The target was Rpo4, a subunit of the DNA-directed RNA polymerase of a Thermoprotei archaeon. Its site comprised an N-terminal segment running into a β-strand, together with a neighbouring helical surface of mixed nonpolar and polar character.

Target sequence: MSLKILEVKELTLPEVRKLLEERGKTGELNRMQRITLDYLSKFSKLDADHAVKLKEELIEKHGISMFAAVQIVNILPKTVEELRTILAKEGKVFTEEDLKAILDTISKYASSSAKEEEQQ

The starting design was an 85-residue minibinder with three helices, followed by a loop and a strand that paired with the target's strand.

Starting sequence: ESFAEEAFELAEDIIEDFVESFPEEEKEELKELFEDYLEDFKEDYEDGDESDEDFLDDFSIAIAVFFIRFLQNAGEGAYLYRFER

Predicted complex (target, then binder):
Amino acid sequence: MSLKILEVKELTLPEVRKLLEERGKTGELNRMQRITLDYLSKFSKLDADHAVKLKEELIEKHGISMFAAVQIVNILPKTVEELRTILAKEGKVFTEEDLKAILDTISKYASSSAKEEEQQ
Amino acid sequence: ESFAEEAFELAEDIIEDFVESFPEEEKEELKELFEDYLEDFKEDYEDGDESDEDFLDDFSIAIAVFFIRFLQNAGEGAYLYRFER
């Protein structure tokens, strides 16, 4: 049978980091994969499990699109101004109260991930 | 068509759709970078002793890696394509 695309998933950078880490356990990464894993290890501060949970909560609780949720997880904005920049293309208006609630959610997962990474 | 050539054809469709809204100069540059990148990947595959399933997993990762390395805008993610034989 001919090869075809079954599905497409939009992944956060921590999720891609985990894919490359797992692939490296079962075989050698090629040159480009190794360079990318090195980059992601320095860039990403959130583990993949917390990245997924944050992405899902942003979508379900705060009504953010998948695209913007992925950007938030990758950037981990710390200010209302940064968050407004990411959300500029959403079709919904976010009040300052909405944005502060989103920042609290981000803070919850960023804090939890850092604590778990230190204990491991 | 070989198995690897079928995968390359799907990858070309992916990049073409992705760059459709880009300026023409950027479209051609990105397509060429993508093709050069996949040729390196194909050479690594052909030198290896990978199963077809392992190749498809690696190919899905290679496309995600391309998005990260060459199409990064502030905080954009990657796309993981799952292929069916």
């Amino acid at each position: 049978m001919s090869l075809k695309i079954l599905e497409v998933k939009e992944l956060t950078l921590p999720e891609v980091r985990k894919l490359l880490e797992e692939r490296g356990k079962t075989g050698e990464l090629n040159r480009m994969q190794r360079i990318t894993l090195d980059y992601l290890s320095k860039f990403s501060k959130l583990d993949a499990d917390h990245a997924v949970k944050l992405k899902e909560e942003l979508i379900e609780k705060h009504g953010i699109s998948m695209f913007a949720a992925v950007q938030i997880v990758n950037i981990l904005p710390k200010t209302v101004e940064e968050l407004r920049t990411i959300l500029a293309k959403e079709g919904k208006v976010f009040t300052e109260e909405d944005l502060k609630a989103i920042l609290d959610t981000i803070s919850k997962y960023a804090s939890s991930s850092a604590k778990e990474e230190e204990q491991q | 068509e070989s198995f690897a050539e079928e995968a390359f054809e799907l990858a070309e469709d992916i990049i073409e759709d992705f760059v459709e809204s880009f300026p023409e100069e950027e479209k051609e540059e990105l397509k060429e970078l993508f093709e050069d990148y996949l040729e390196d990947f194909k050479e690594d595959y052909e030198d290896g002793d990978e199963s077809d399933e392992d190749f498809l997993d690696d190919f899905s990762i290679a496309i995600a890696v391309f998005f990260i390395r060459f199409l990064q805008n502030a905080g954009e993610g990657a796309y993981l394509y799952r292929f069916e034989r």

All structures and effects described here were computed, and remain plausible but untested predictions. Each design was made from, and compared with, the best one so far, called the parent.

A7G+R69K+R85Q lowered predicted affinity. In the parent, binder Arg69 lay against target Met32, while Ala7 and Arg85 only grazed the target's N-terminus. The variant could not be placed reliably. Glycine may have weakened the first helix, but the three effects could not be separated.

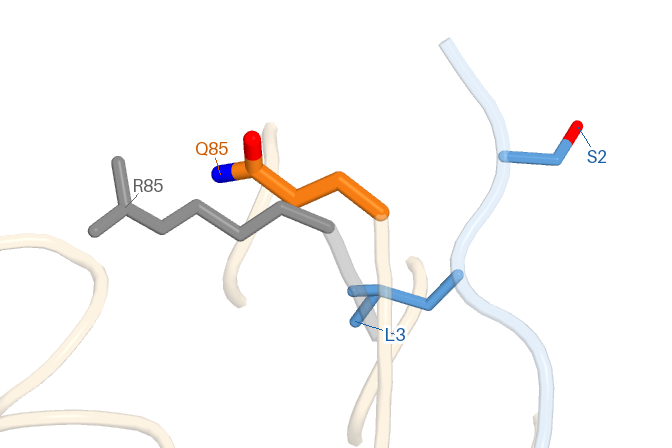
R85Q near target Ser2 and Leu3, with the old side chain in gray, the new one in orange and target residues in blue. Each close-up shows one of several predicted models, with close polar atoms joined by dashes; only those that persist from model to model count as bonds in the text.

Q72D was predicted to be deleterious. Binder Gln72, in the loop, had rested against target Tyr39 and hydrogen-bonded to it. Aspartate kept no steady contact, probably because it was too short to reach the ring.

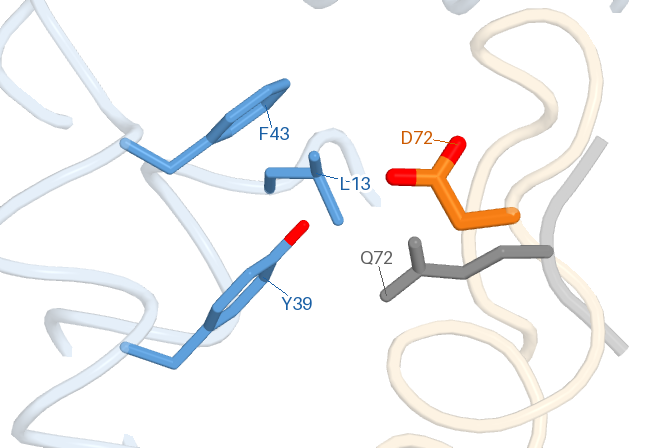
Q72D with target Leu13, Tyr39 and Phe43.

With Y81R+F83S, computed binding went down sharply. The binder's strand had laid Tyr81 over target Ile5 and Val8, and Phe83 over Ile5. No dependable binding mode remained, suggesting that a charged and a small polar side chain could not together replace the rings covering this nonpolar patch.

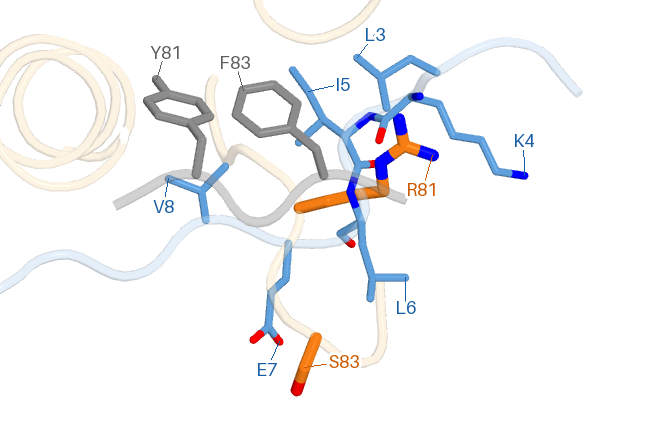
Y81R+F83S laid onto the parent's pose, along target Leu3 through Val8.

E76L+G77S+L80P scored far below the parent. Binder Leu80 had formed a backbone hydrogen bond with target Lys9 and touched Leu11 and Leu19. In the binder's loop, Glu76 had met target Phe67 and Asn74, whereas Gly77 made only glancing contact. The variant's position was uncertain. Proline lacks an amide hydrogen and could have disrupted strand pairing, although the loop mutations may have contributed.

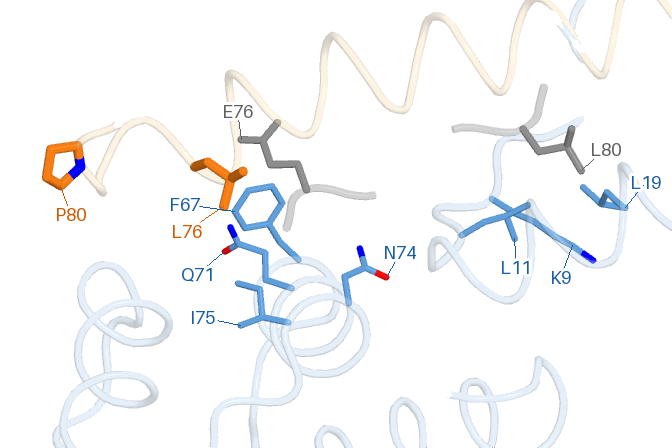
L80P and E76L laid onto the parent's pose, near target Lys9, Leu11, Leu19, Phe67 and Asn74.

R69F was expected to reduce affinity. Binder Arg69 had leaned on target Met32, and with phenylalanine the model found no convincing arrangement. A rigid ring may have fitted less well than a flexible chain whose charged tip could stay solvated.

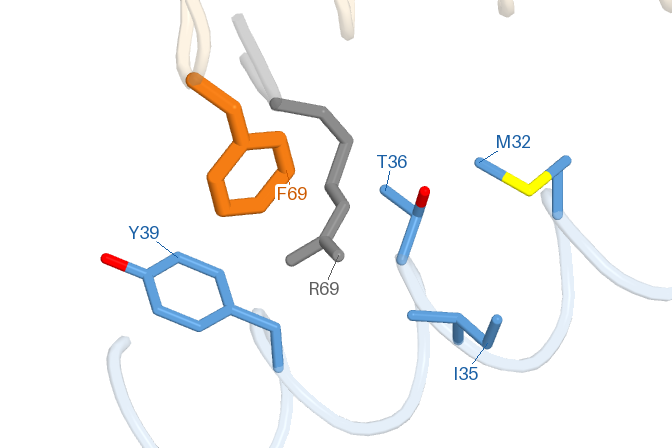
R69F with target Met32, Ile35, Thr36 and Tyr39.

Predicted affinity was much lower for L10Q+I68N. Binder Leu10 had covered target Leu3, Lys4 and Ile5, and binder Ile68 had sat among target Leu13, Val16, Thr36 and Tyr39. The complex became poorly defined. Amides are costly to bury without hydrogen-bond partners, a penalty that may have applied at either position.

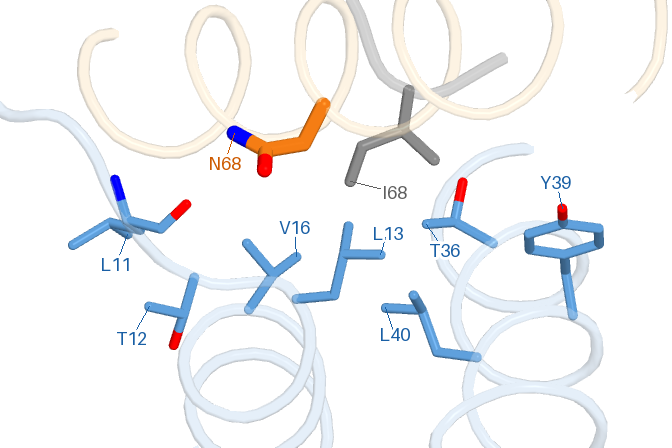
I68N amid target residues including Leu13, Val16, Thr36 and Tyr39.

L80F was predicted to be beneficial, and this design became the parent. Binder Phe80 preserved the backbone bond to target Lys9 and met the same target side chains, Leu11 and Leu19. Since the partners were unchanged, the larger ring presumably filled the space between them more completely.

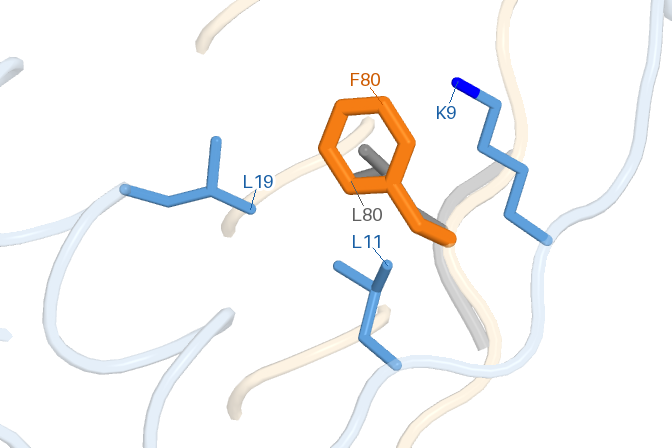
L80F with target Lys9, Leu11 and Leu19.

Computed binding fell steeply with E76R+Y81Q. Binder Glu76 had lain against target Phe67, and binder Tyr81 against target Ile5 and Val8. No trustworthy pose emerged. Loss of the Tyr81 ring again offered an explanation, but the charge reversal in the loop could also have been responsible.

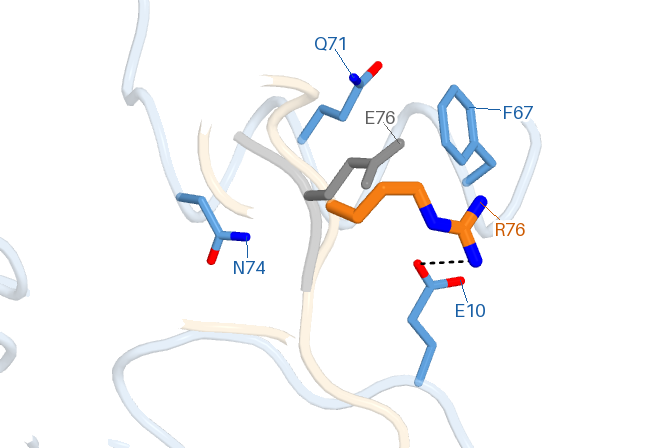
E76R with target Glu10, Phe67, Gln71 and Asn74.

E6Q+E76S+F83L was predicted to be strongly deleterious. Binder Gln6 retained glutamate's contacts with target Leu3. Binder Ser76 kept the backbone bond to target Asn74 but lost Phe67, and binder Leu83 touched target Ile5 but no longer Leu3. The binder's Leu10 and Arg82 also shifted their contacts. The smaller side chains at 76 and 83 seemed the likelier causes.

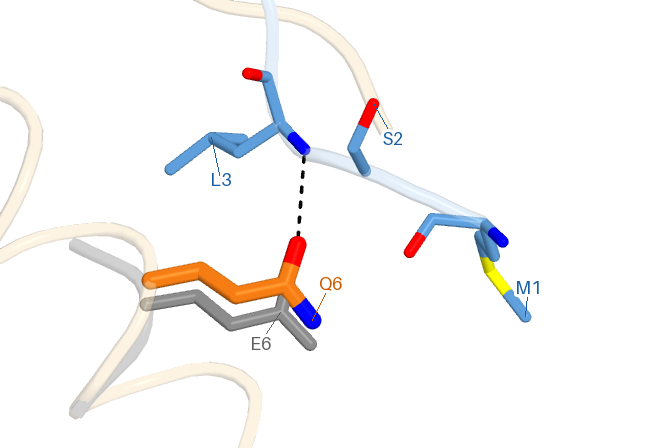
E6Q with target Met1, Ser2 and Leu3.

L10N+R82E scored below the parent. Binder Asn10 exchanged packing against target Leu3 and Lys4 for a hydrogen bond to the Leu3 backbone. Binder Glu82 maintained strand pairing and gained a salt bridge to target Lys9, but placed a negative charge beside target Glu7, arginine's former partner. The new polar interactions apparently did not repay the losses.

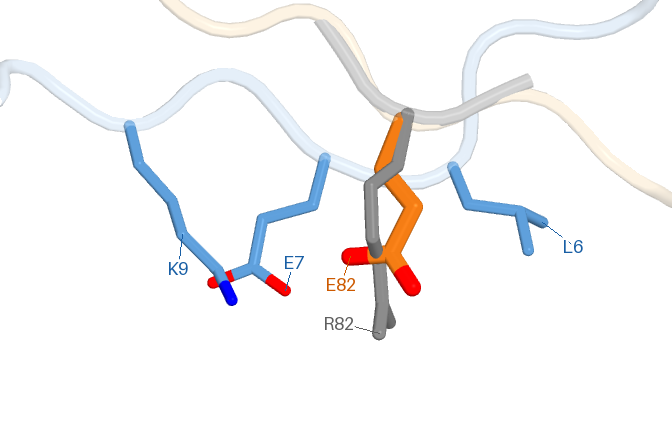
R82E with target Leu6, Glu7 and Lys9.

V65I+I68V raised predicted affinity, and both mutations were carried forward. On the binder's third helix, Ile65 kept target Met32 and Thr36 while trading Leu20 for Gln33. Binder Val68 kept target Leu13, Val16 and Tyr39 while trading Thr36 for Leu40. Binder Asp58 also gained a hydrogen bond to target Gln33. Enlarging one nonpolar side chain and trimming another a turn away may have seated the helix better, though neither was tested alone.

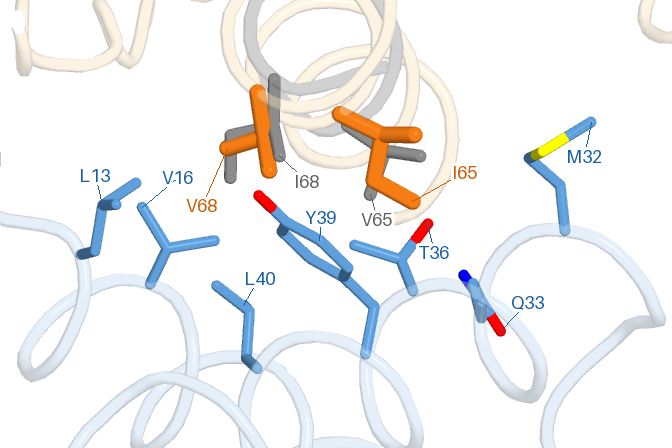
V65I+I68V with target Leu13, Val16, Met32, Gln33, Thr36, Tyr39 and Leu40.

F83L alone was expected to reduce affinity. Binder Leu83 again reached target Ile5 but not Leu3, and binder Leu10 moved from target Leu3 and Lys4 to Ile5. The phenyl ring thus appeared to span two target side chains and support the packing nearby.

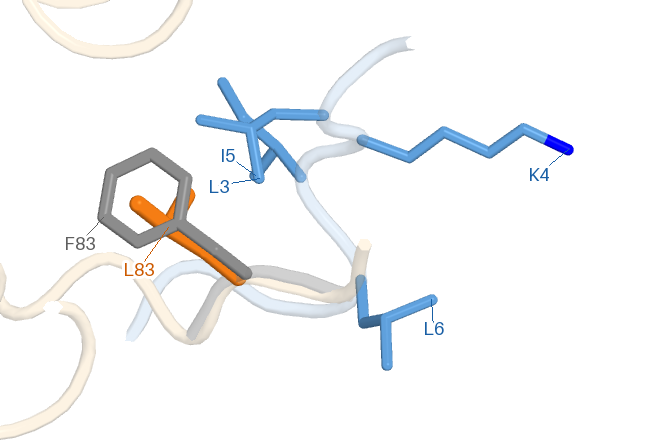
F83L with target Leu3, Lys4, Ile5 and Leu6.

R82K+E84K was predicted to be roughly neutral and was not retained. Both binder lysines preserved the backbone bonds, to target Leu6 and Glu7 from position 82 and to target Lys4 from 84. Position 82 lost its salt bridge with target Glu7 but also its unfavorable proximity to Lys9, changes that may have cancelled. Binder Val68 lost touch with target Leu40.

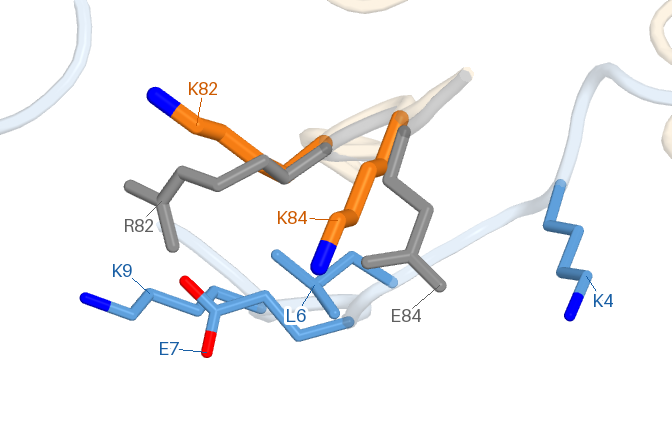
R82K+E84K with target Lys4, Leu6, Glu7 and Lys9.

With L71Y+R82K+E84K, computed binding went up, giving a new parent. Strand pairing persisted, and here binder Lys82 kept the salt bridge to target Glu7 while remaining near Lys9. Because the lysines alone had been neutral, the comparison pointed to L71Y, at least in their company. Neither leucine nor tyrosine at this binder loop position touched the target steadily, so the contacts left the gain unexplained.

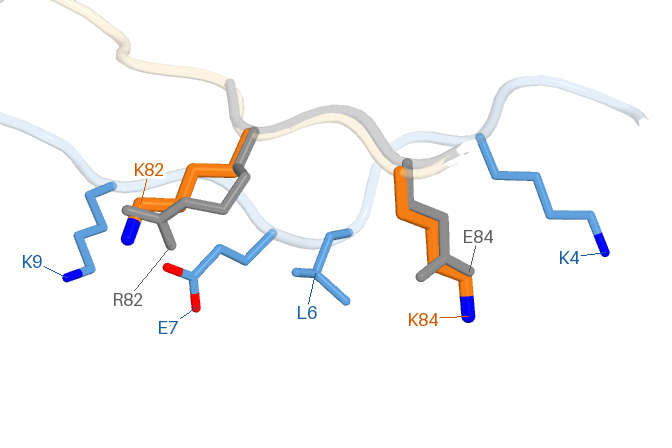
The R82K and E84K mutations of this design, with target Lys4, Leu6, Glu7 and Lys9.

Predicted affinity was lower for G77P+F83L. Binder Pro77 settled against target Glu10, Phe67 and Val70, where glycine had made little contact, but binder Leu83 once more lost target Leu3. F83L had been deleterious alone and could account for the decline, leaving proline's own effect unknown.

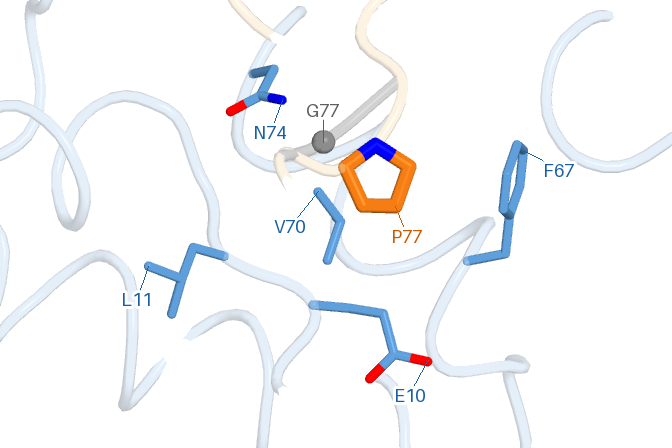
G77P with target Glu10, Leu11, Phe67, Val70 and Asn74.

A62L scored far below the parent. Neither residue at binder position 62 made steady contact with the target, yet the interface shifted. Binder Glu6 and Leu10 lost packing against the target's N-terminal segment, while binder Tyr37, Asp40 and Ile65 gained contacts with target Met32, Arg31 and Leu20, respectively. The bulkier side chain may have acted indirectly by displacing the binder's helices.

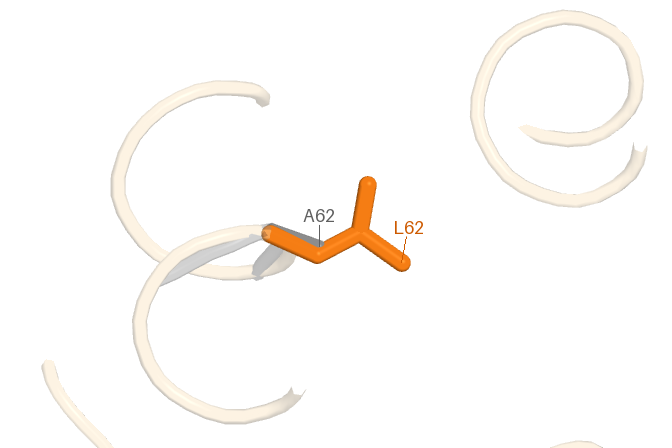
A62L, with no target residue close enough to be drawn.

The best design therefore carried V65I+I68V+L71Y+L80F+R82K+E84K. Its predicted affinity was far higher than that of the starting design, and its interface was modelled with confidence.

Final sequence: ESFAEEAFELAEDIIEDFVESFPEEEKEELKELFEDYLEDFKEDYEDGDESDEDFLDDFSIAIAIFFVRFYQNAGEGAYFYKFKR

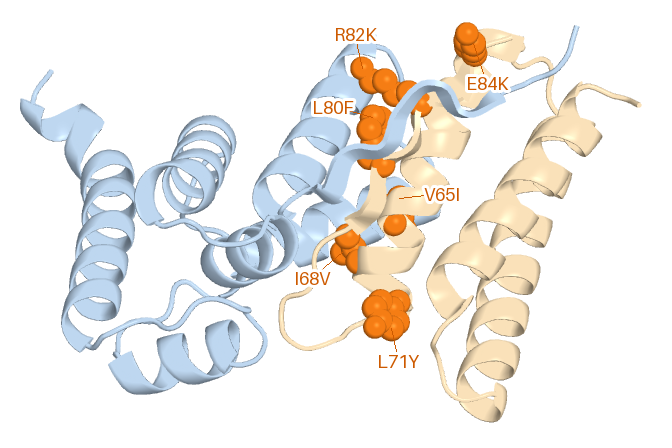
The final complex, with the target in pale blue, the binder in pale orange and side chains differing from the start as orange spheres.

Overall, the predictions favored a binder that paired with the target's strand through the backbone of positions 78, 80, 82 and 84 and covered the adjacent nonpolar residues with rings. Binder Phe80 lay on target Leu11 and Leu19, Tyr81 on target Ile5 and Val8, and Phe83 on target Leu3 and Ile5, assisted by the binder's Leu10. A positive side chain at 82 suited target Glu7, while 84 tolerated either charge.

Against the target's helices, the preferred binder had branched nonpolar residues at 65 and 68, with Asp58 engaging target Arg23 and Gln33. It retained Arg69, Gln72 and Glu76, and away from direct contact it carried a small Ala62 and an aromatic Tyr71. The predictions argued against leucine at 62 or 83, phenylalanine at 69 and aspartate at 72. Less directly, through combined mutations, they also disfavored proline within the strand and polar replacements at 10, 68 and 81.